The target is a DUF2533 family protein from Bacillaceae.

Target sequence: MSVHKEISAHSKKQHELVRTFASLEARREQAIEAAVLLCKEGKPFSVDGINAVTAEINELSQKYTIIPGRKVVTEEMVKEYVARI

Starting nanobody, numbered sequentially along the chain: EVQLVESGGGLVQPGGSLRLSCAASGFLFSISSMSWVRQAPGKGLEWIGRIDSWGNTDYNPSLKSLVTISRDNSKNTLYLQMNSLRAEDTATYYCAKVAGFDDKYDGSLSYANYWGQGTTVTVSS

In silico complex, binder last:
């Protein structure tokens, strides 16, 4: 079950927090996909957009225990992943 | 929009086998780690296992002998093979997408960021 599903039976205040987290997650996933595709095409890419969102998620995670933290992504991680696919 | 749709559930006899499928869309399935989770009636969530984008798997030690997770990246589909099913395996089974580059297994469900609606398996004589 997702964090969203576990707390959907709680207050509207917690629903707003879950929606904020879901938006940040979607942005992070999209930034990851963009970086992977650029790297696969041999083009310049950056992880800065990913990690700006990761930092926002991790700030929320430090304030609210129901929000999971996310891993900082390095260029090396992206390159290693692309090399294997 | 990320979508995960489980299928293949139903009624099965004790000792039987079942293969569940999870159709994925709205994200790059081929680069994503995926997970299976179940919830028995009136119980909490139980992690079954995960599979990374390269096909490497890790399983809940209590279920390892009963399940096999596989994927077909050309069909954007995740699979769960279950064997030697028992009444206690009656549950709703969910597939989940793991957050990008979060490869750690720690038994926590916090690494999953998108979930399907589930498919129900009933094991009954």
């Amino acid at each position: 079950m997702s964090v969203h599903k576990e707390i959907s039976a709680h207050s509207k205040k917690q629903h707003e927090l879950v929606r904020t987290f879901a938006s940040l997650e979607a942005r992070r996933e999209q930034a990851i996909e963009a970086a992977v595709l650029l790297c696969k095409e041999g083009k310049p890419f950056s992880v800065d957009g990913i990690n700006a969102v990761t930092a926002e998620i991790n700030e929320l995670s430090q304030k609210y225990t129901i929000i999971p933290g996310r891993k900082v992504v390095t260029e090396e991680m992206v390159k290693e992943y692309v090399a294997r696919i | 929009e990320v979508q995960l749709v489980e299928s293949g559930g139903g009624l099965v006899q004790p000792g039987g086998s079942l293969r569940l499928s999870c159709a994925a869309s709205g994200f790059l399935f081929s680069i994503s780690s995926m997970s299976w989770v179940r919830q028995a009636p009136g119980k909490g969530l139980e992690w079954i296992g995960r599979i990374d984008s390269w096909g490497n798997t890790d399983y809940n030690p209590s279920l390892k002998s009963l399940v096999t997770i596989s994927r077909d990246n050309s069909k954007n589909t995740l699979y769960l093979q279950m064997n030697s099913l028992r009444a206690e395996d009656t549950a709703t089974y969910y597939c989940a997408k793991v957050a990008g580059f979060d490869d750690k297994y720690d038994g926590s469900l916090s690494y999953a960021n998108y979930w399907g609606q589930g498919t129900t398996v009933t094991v009954s004589s």

All structures and binding effects here are computed predictions, not experimental measurements.

Does the F101E + S110E variant bind better or worse than the starting nanobody? Far worse; predicted binding drops steeply. In the binder's CDR3, F101 nestles among target residues I32, V73, M77, V78 and Y81, while S110 rests against target P68 and makes a backbone hydrogen bond with R70. The variant cannot be placed reliably on the target. Burying a charge in that hydrophobic patch is probably costly, though neither substitution is tested alone.

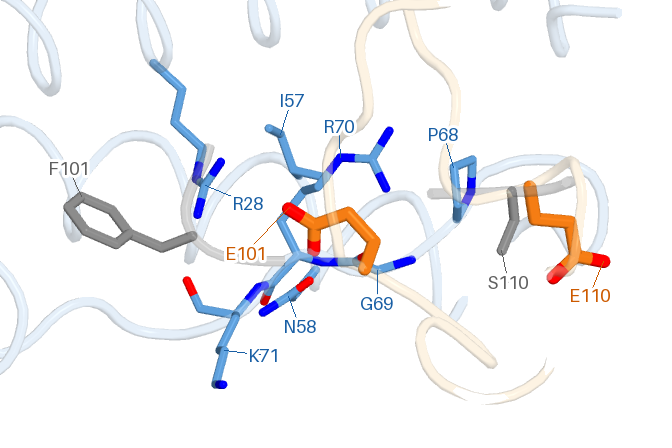
F101E + S110E laid onto the earlier pose, with old side chains gray, new ones orange and target residues, including R28, P68 and R70, blue. Dashes in these pictures mark polar contacts in a single prediction; the text goes by what most predictions agree on, which may be fewer bonds.

Does K104S reduce how well the binder holds onto the target? Yes, the predicted hold is greatly reduced. K104, in CDR3, has no consistent partner on the target, yet serine here leaves the binding arrangement uncertain. The contacts do not explain the loss.

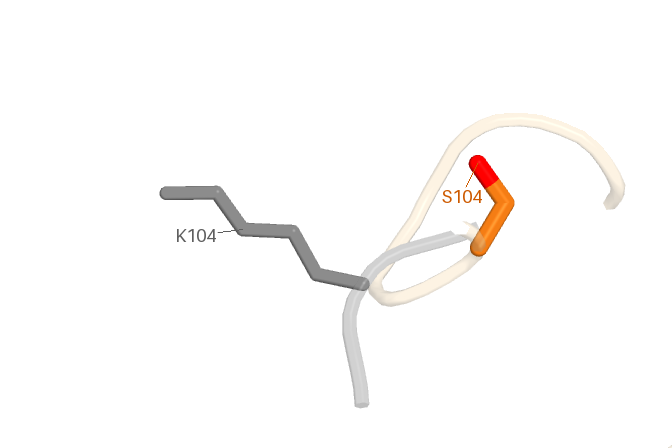
K104S laid onto the earlier pose, with no target residue close enough to draw.

In what direction, if any, would S30Y + K97Y move binding? Sharply downward, by prediction. S30 in CDR1 makes a backbone hydrogen bond with target Y81, and K97 in CDR3 forms a salt bridge with target E29. With both tyrosines, no dependable complex emerges. Losing the charge pair could be responsible, as could the bulk of either ring.

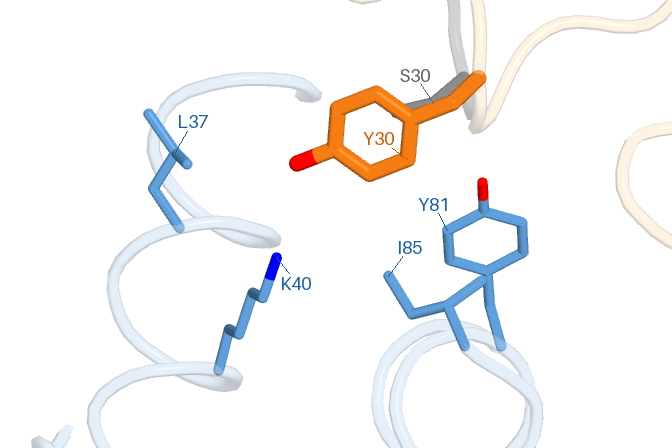
S30Y laid onto the earlier pose, near target L37, K40, Y81 and I85.

Is binding better or worse with Y111F? Much worse, in the prediction. CDR3 residue Y111 only grazes target R70, but removing its hydroxyl leaves the binder without a clear placement. The hydroxyl may help shape the loop, since so light a contact hardly accounts for the result.

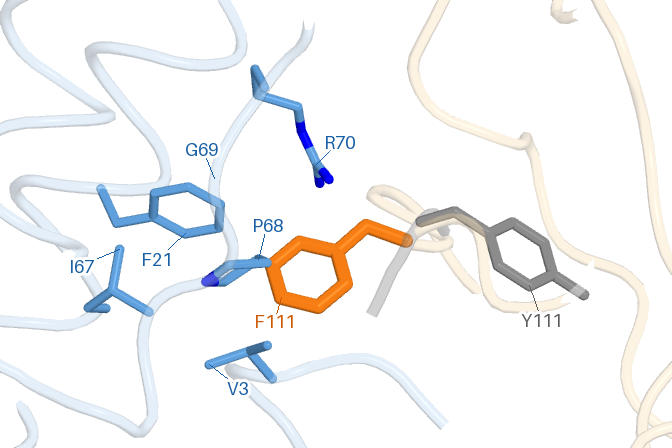
Y111F laid onto the earlier pose, near target F21, I67, P68 and R70.

Does W54E loosen the binder's hold? Yes, the modelled hold is far weaker. The tryptophan in CDR2 lies against target Y81 and R84, and the glutamate variant finds no convincing fit. Although glutamate could in principle pair with arginine, this site seems to prefer a broad ring for packing.

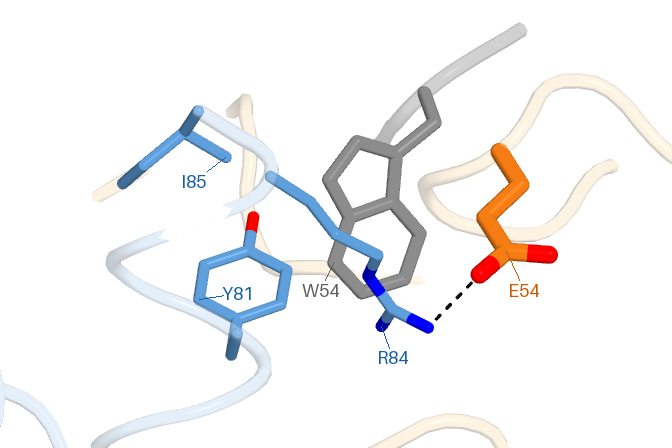
W54E with target Y81, R84 and I85.

Which way, if at all, does N113D shift binding? Far downward, as computed. N113 in CDR3 hydrogen-bonds to target E25 and E29 and also packs against E25. Aspartate has nearly the same shape, but replaces a hydrogen bond donor with a negative charge. Repulsion from the glutamates is a likely reason that no reliable pose remains.

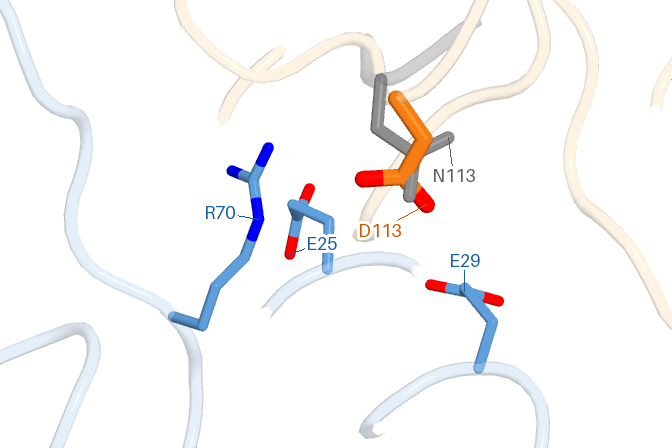
N113D laid onto the earlier pose, near target E25, E29 and R70.

Would L28Q + F101W bind better or worse than the start, still the best design so far? Worse; expected binding drops. L28 in CDR1 leans on target E33 and L37, with a backbone hydrogen bond to E33, while binder F101 occupies the hydrophobic patch. The variant's placement is uncertain. Glutamine may be too polar for target L37, or tryptophan too large for the patch, but their effects cannot be separated.

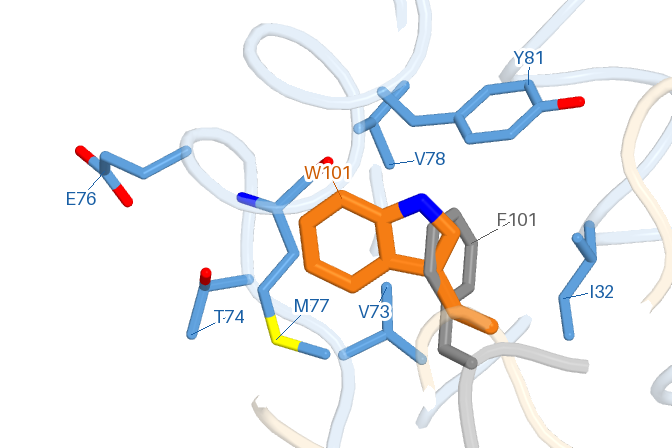
F101W laid onto the earlier pose, near target I32, V73, M77, V78 and Y81.

Does S32Y weaken the hold on the target? No, the predicted hold becomes firmer. The serine in CDR1 only brushes target Y81, whereas tyrosine packs against target E29 and E33 and hydrogen-bonds to E33. A ring tipped with a hydroxyl can both cover a glutamate's carbon chain and bond to its carboxylate. This apparently outweighs the loss of binder L28's backbone hydrogen bond to E33 and binder W54's packing against Y81. S32Y is carried forward.

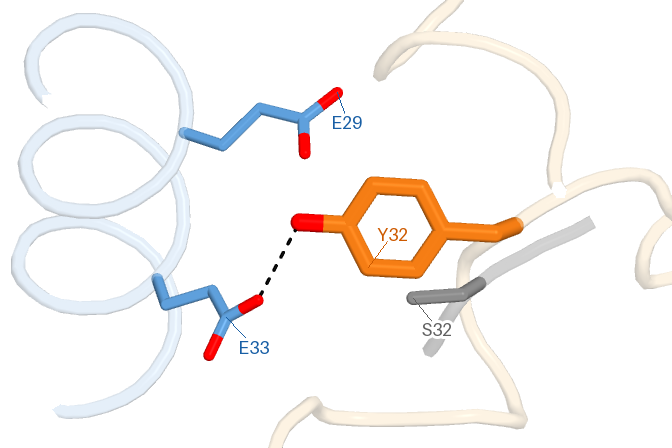
S32Y with target E29 and E33.

Where does adding F27R take binding? Steeply downward, in the prediction. F27 in CDR1 makes only glancing contact with target E33, and arginine finds no lasting partner despite the acidic surface nearby. Binder Y32 stops packing against target E29 and E33, although binder N113 gains packing against E29. The phenylalanine may help hold CDR1 in a shape that positions Y32.

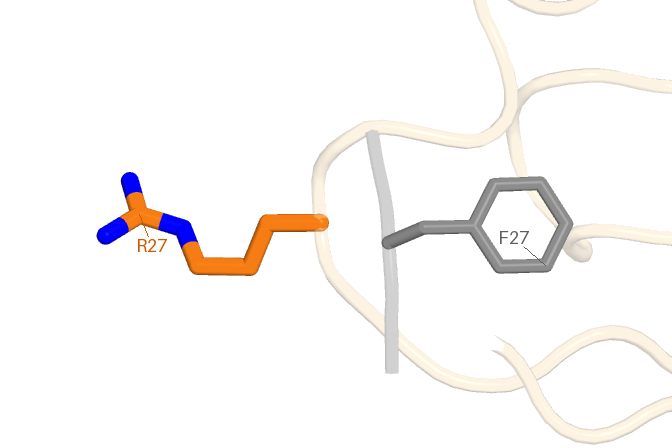
F27R with the old binder laid onto the new pose and no target residue close enough to draw.

Does F101Y bind better or worse than the best design so far? Far worse; computed binding falls away. Just a hydroxyl is added to the ring lying among target I32, V73, M77, V78 and Y81, yet the complex is no longer well defined. The patch seems to tolerate little extra size or polarity, which also fits the variants containing glutamate or tryptophan here.

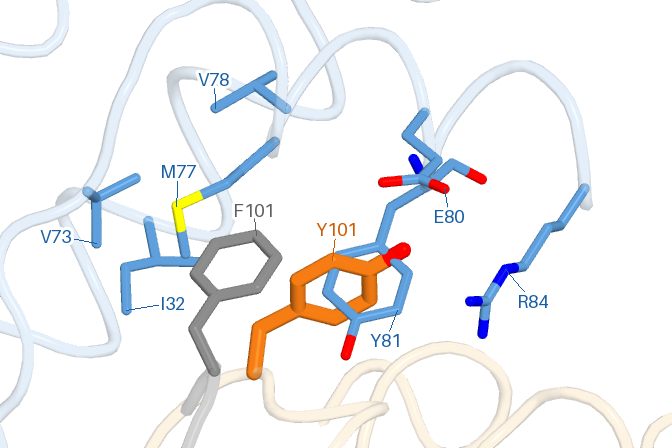
F101Y laid onto the earlier pose, near target I32, V73, M77, V78 and Y81.

Does S53P cost the binder any grip? No, the modelled grip tightens. In the best design so far, this CDR2 serine hydrogen-bonds to target R84. Proline trades that bond for packing against target Y81, and binder W54 regains its packing on that ring as binder I31 loses its own. Proline offers a nonpolar surface and may also steady the loop. S53P is kept alongside S32Y.

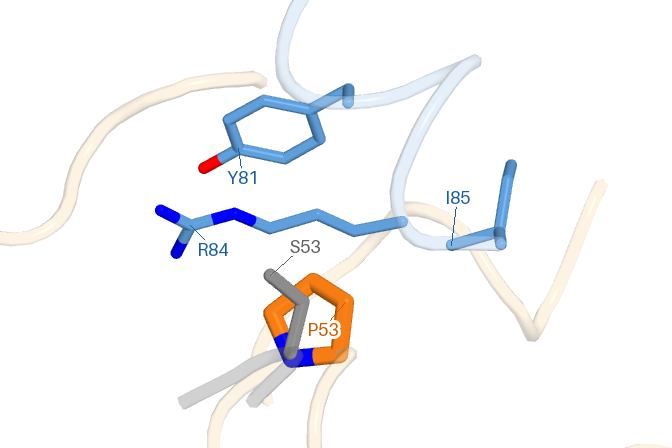
S53P with target Y81, R84 and I85.

In what direction would W54E + F101Y move binding now? Far downward, by prediction. Both original rings touch target Y81, with W54 also meeting target R84 and F101 filling the hydrophobic patch. The variant has no trustworthy pose. Each substitution fares badly alone, and combining them in a design with P53 brings no rescue.

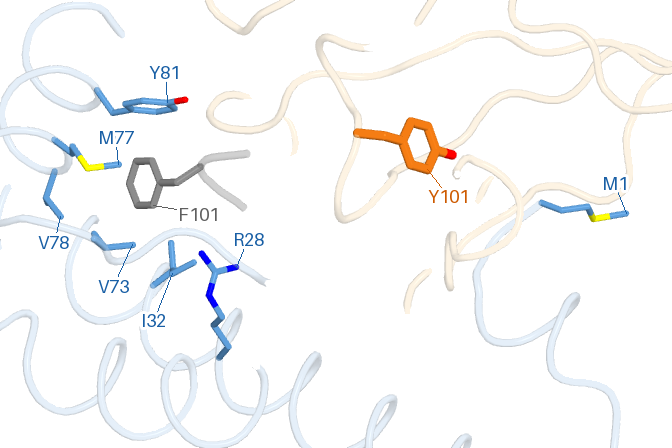
F101Y from W54E + F101Y laid onto the earlier pose, near target I32, V73, M77, V78 and Y81.

Is the G100M variant a better or worse binder? Much worse, as modelled. G100 in CDR3 makes backbone hydrogen bonds with target R28 and E29, which methionine exchanges for packing against target I32 and Y81. Binder I31 and F101 gain backbone hydrogen bonds with target Y81 and K71, respectively, but F101 loses its packing against target V78. Glycine probably allows a close backbone approach that the new contacts cannot make up for.

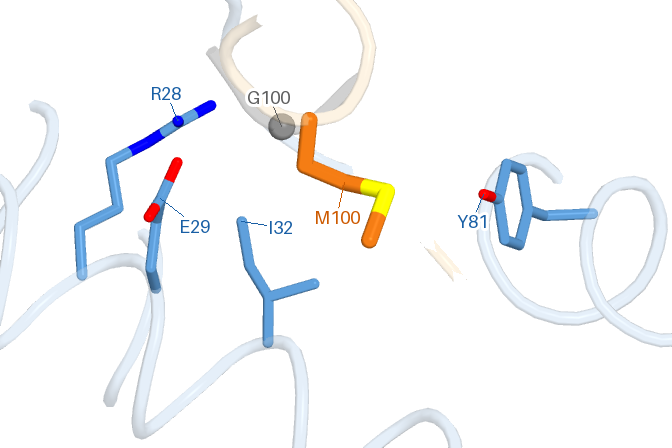
G100M with target R28, E29, I32 and Y81.

Does A99F reduce the hold? Yes, the expected hold is greatly reduced. The small CDR3 alanine sits against target R70, and with phenylalanine the binder has no settled position. A ring may simply not fit, and could displace the binder's neighboring G100 and F101.

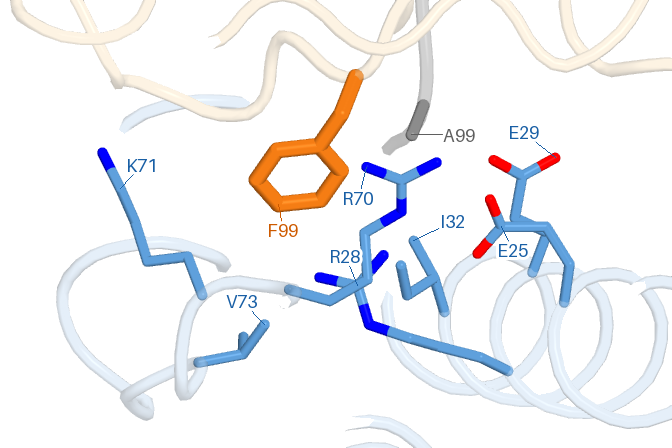
A99F laid onto the earlier pose, near target R28, E29, I32 and R70.

Which way does I31Y + W54F push binding? Strongly downward, in the prediction. I31 in CDR1 rests against target V36; tyrosine keeps that contact and adds packing against target E33 and a backbone hydrogen bond with Y81. In CDR2, phenylalanine meets target Y81 and R84 as the tryptophan does, and also reaches I85. These added contacts do not explain the drop, and either substitution could be responsible.

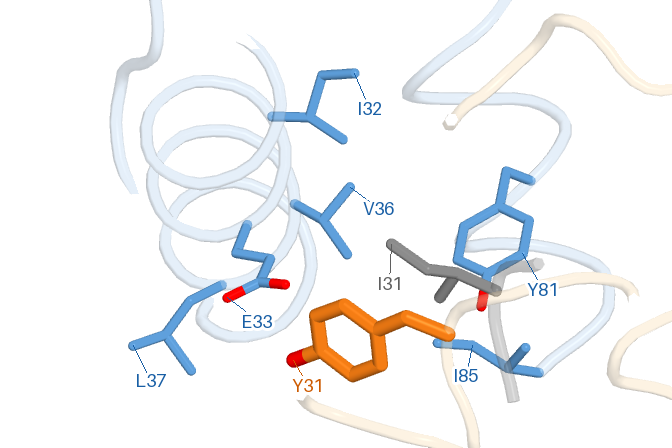
I31Y with target E33, V36, L37 and Y81.

Does K97R + N113R bind better or worse than the best design so far? Far worse; predicted binding drops sharply. In CDR3, K97 forms its salt bridge with target E29, and N113 hydrogen-bonds to target E25 and E29. Arginines would seem to suit these glutamates, yet no credible complex results. Crowding by the larger side chains is plausible, though neither can be singled out.

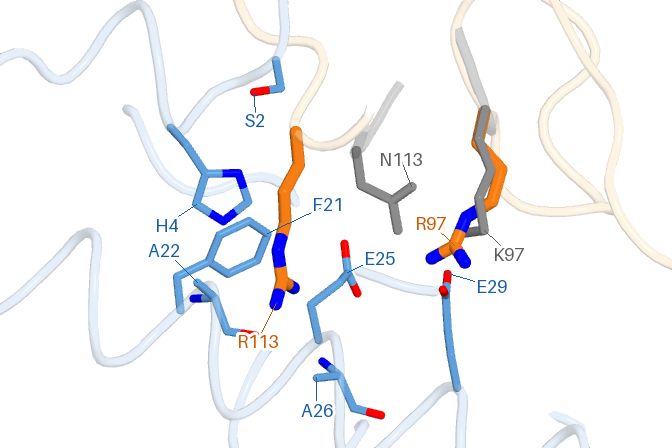
K97R + N113R laid onto the earlier pose, near target F21, E25 and E29.

Does V98H + A112I loosen the hold on the target? No, the computed hold becomes firmer. Both positions lie in CDR3. Histidine, like the valine before it, only skims target E29, and neither alanine nor isoleucine at 112 keeps contact with the target. The contacts therefore do not explain the gain, which might come from the loop's own shape. Both substitutions are carried forward, with no way to divide the credit.

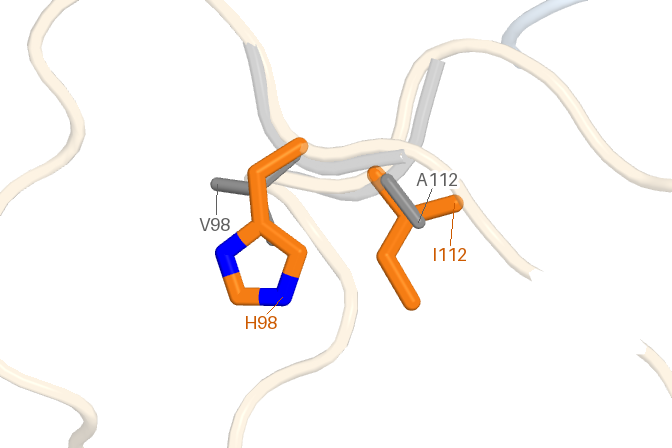
V98H + A112I, with no target residue close enough to draw.

In what direction, if any, would N113T move binding? Downward, as modelled. Like the CDR3 asparagine it replaces, threonine packs against target E25 and hydrogen-bonds to E29. Binder I31 and S110 even gain packing against target I85 and P68, respectively, so the contacts leave the decline unexplained. An amide may suit this acidic spot better than a short, branched side chain does, and N113 stays.

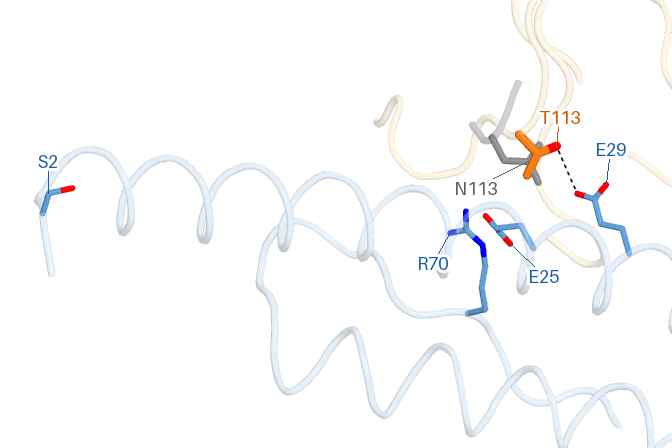
N113T with target E25, E29 and R70.

The best design overall carries S32Y + S53P + V98H + A112I. It is predicted to bind far better than the start, through a confidently modelled interface.

Final sequence: EVQLVESGGGLVQPGGSLRLSCAASGFLFSIYSMSWVRQAPGKGLEWIGRIDPWGNTDYNPSLKSLVTISRDNSKNTLYLQMNSLRAEDTATYYCAKHAGFDDKYDGSLSYINYWGQGTTVTVSS

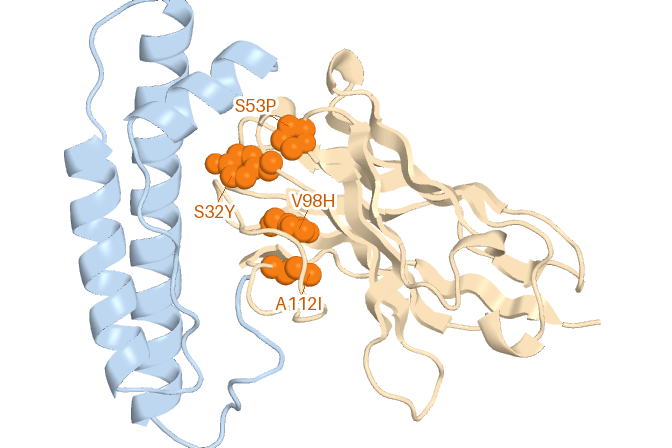
The whole final complex, with the target pale blue, the binder pale orange and the side chains that differ from the start as orange spheres.

What does this target want from a binder? The predictions favor phenylalanine at binder position 101, in the patch formed by target I32, V73, M77, V78 and Y81. It is preceded by a small A99 against target R70 and by G100, whose backbone bonds to target R28 and E29. Along the target's acidic stretch of E25, E29 and E33, they favor a positive lysine at binder position 97, a neutral amide at 113 and a tyrosine at 32. Nonpolar surfaces complete the fit, with binder L28 and I31 against target L37 and V36, and binder P53 and W54 against target Y81.

The predictions argue against negative charge at binder positions 54 and 113, bulk at 99 and 100, and even an added hydroxyl at 101. They also favor keeping binder F27, K104, Y111 and the H98 and I112 pair, which touch the target little or not at all but may support the loops that do.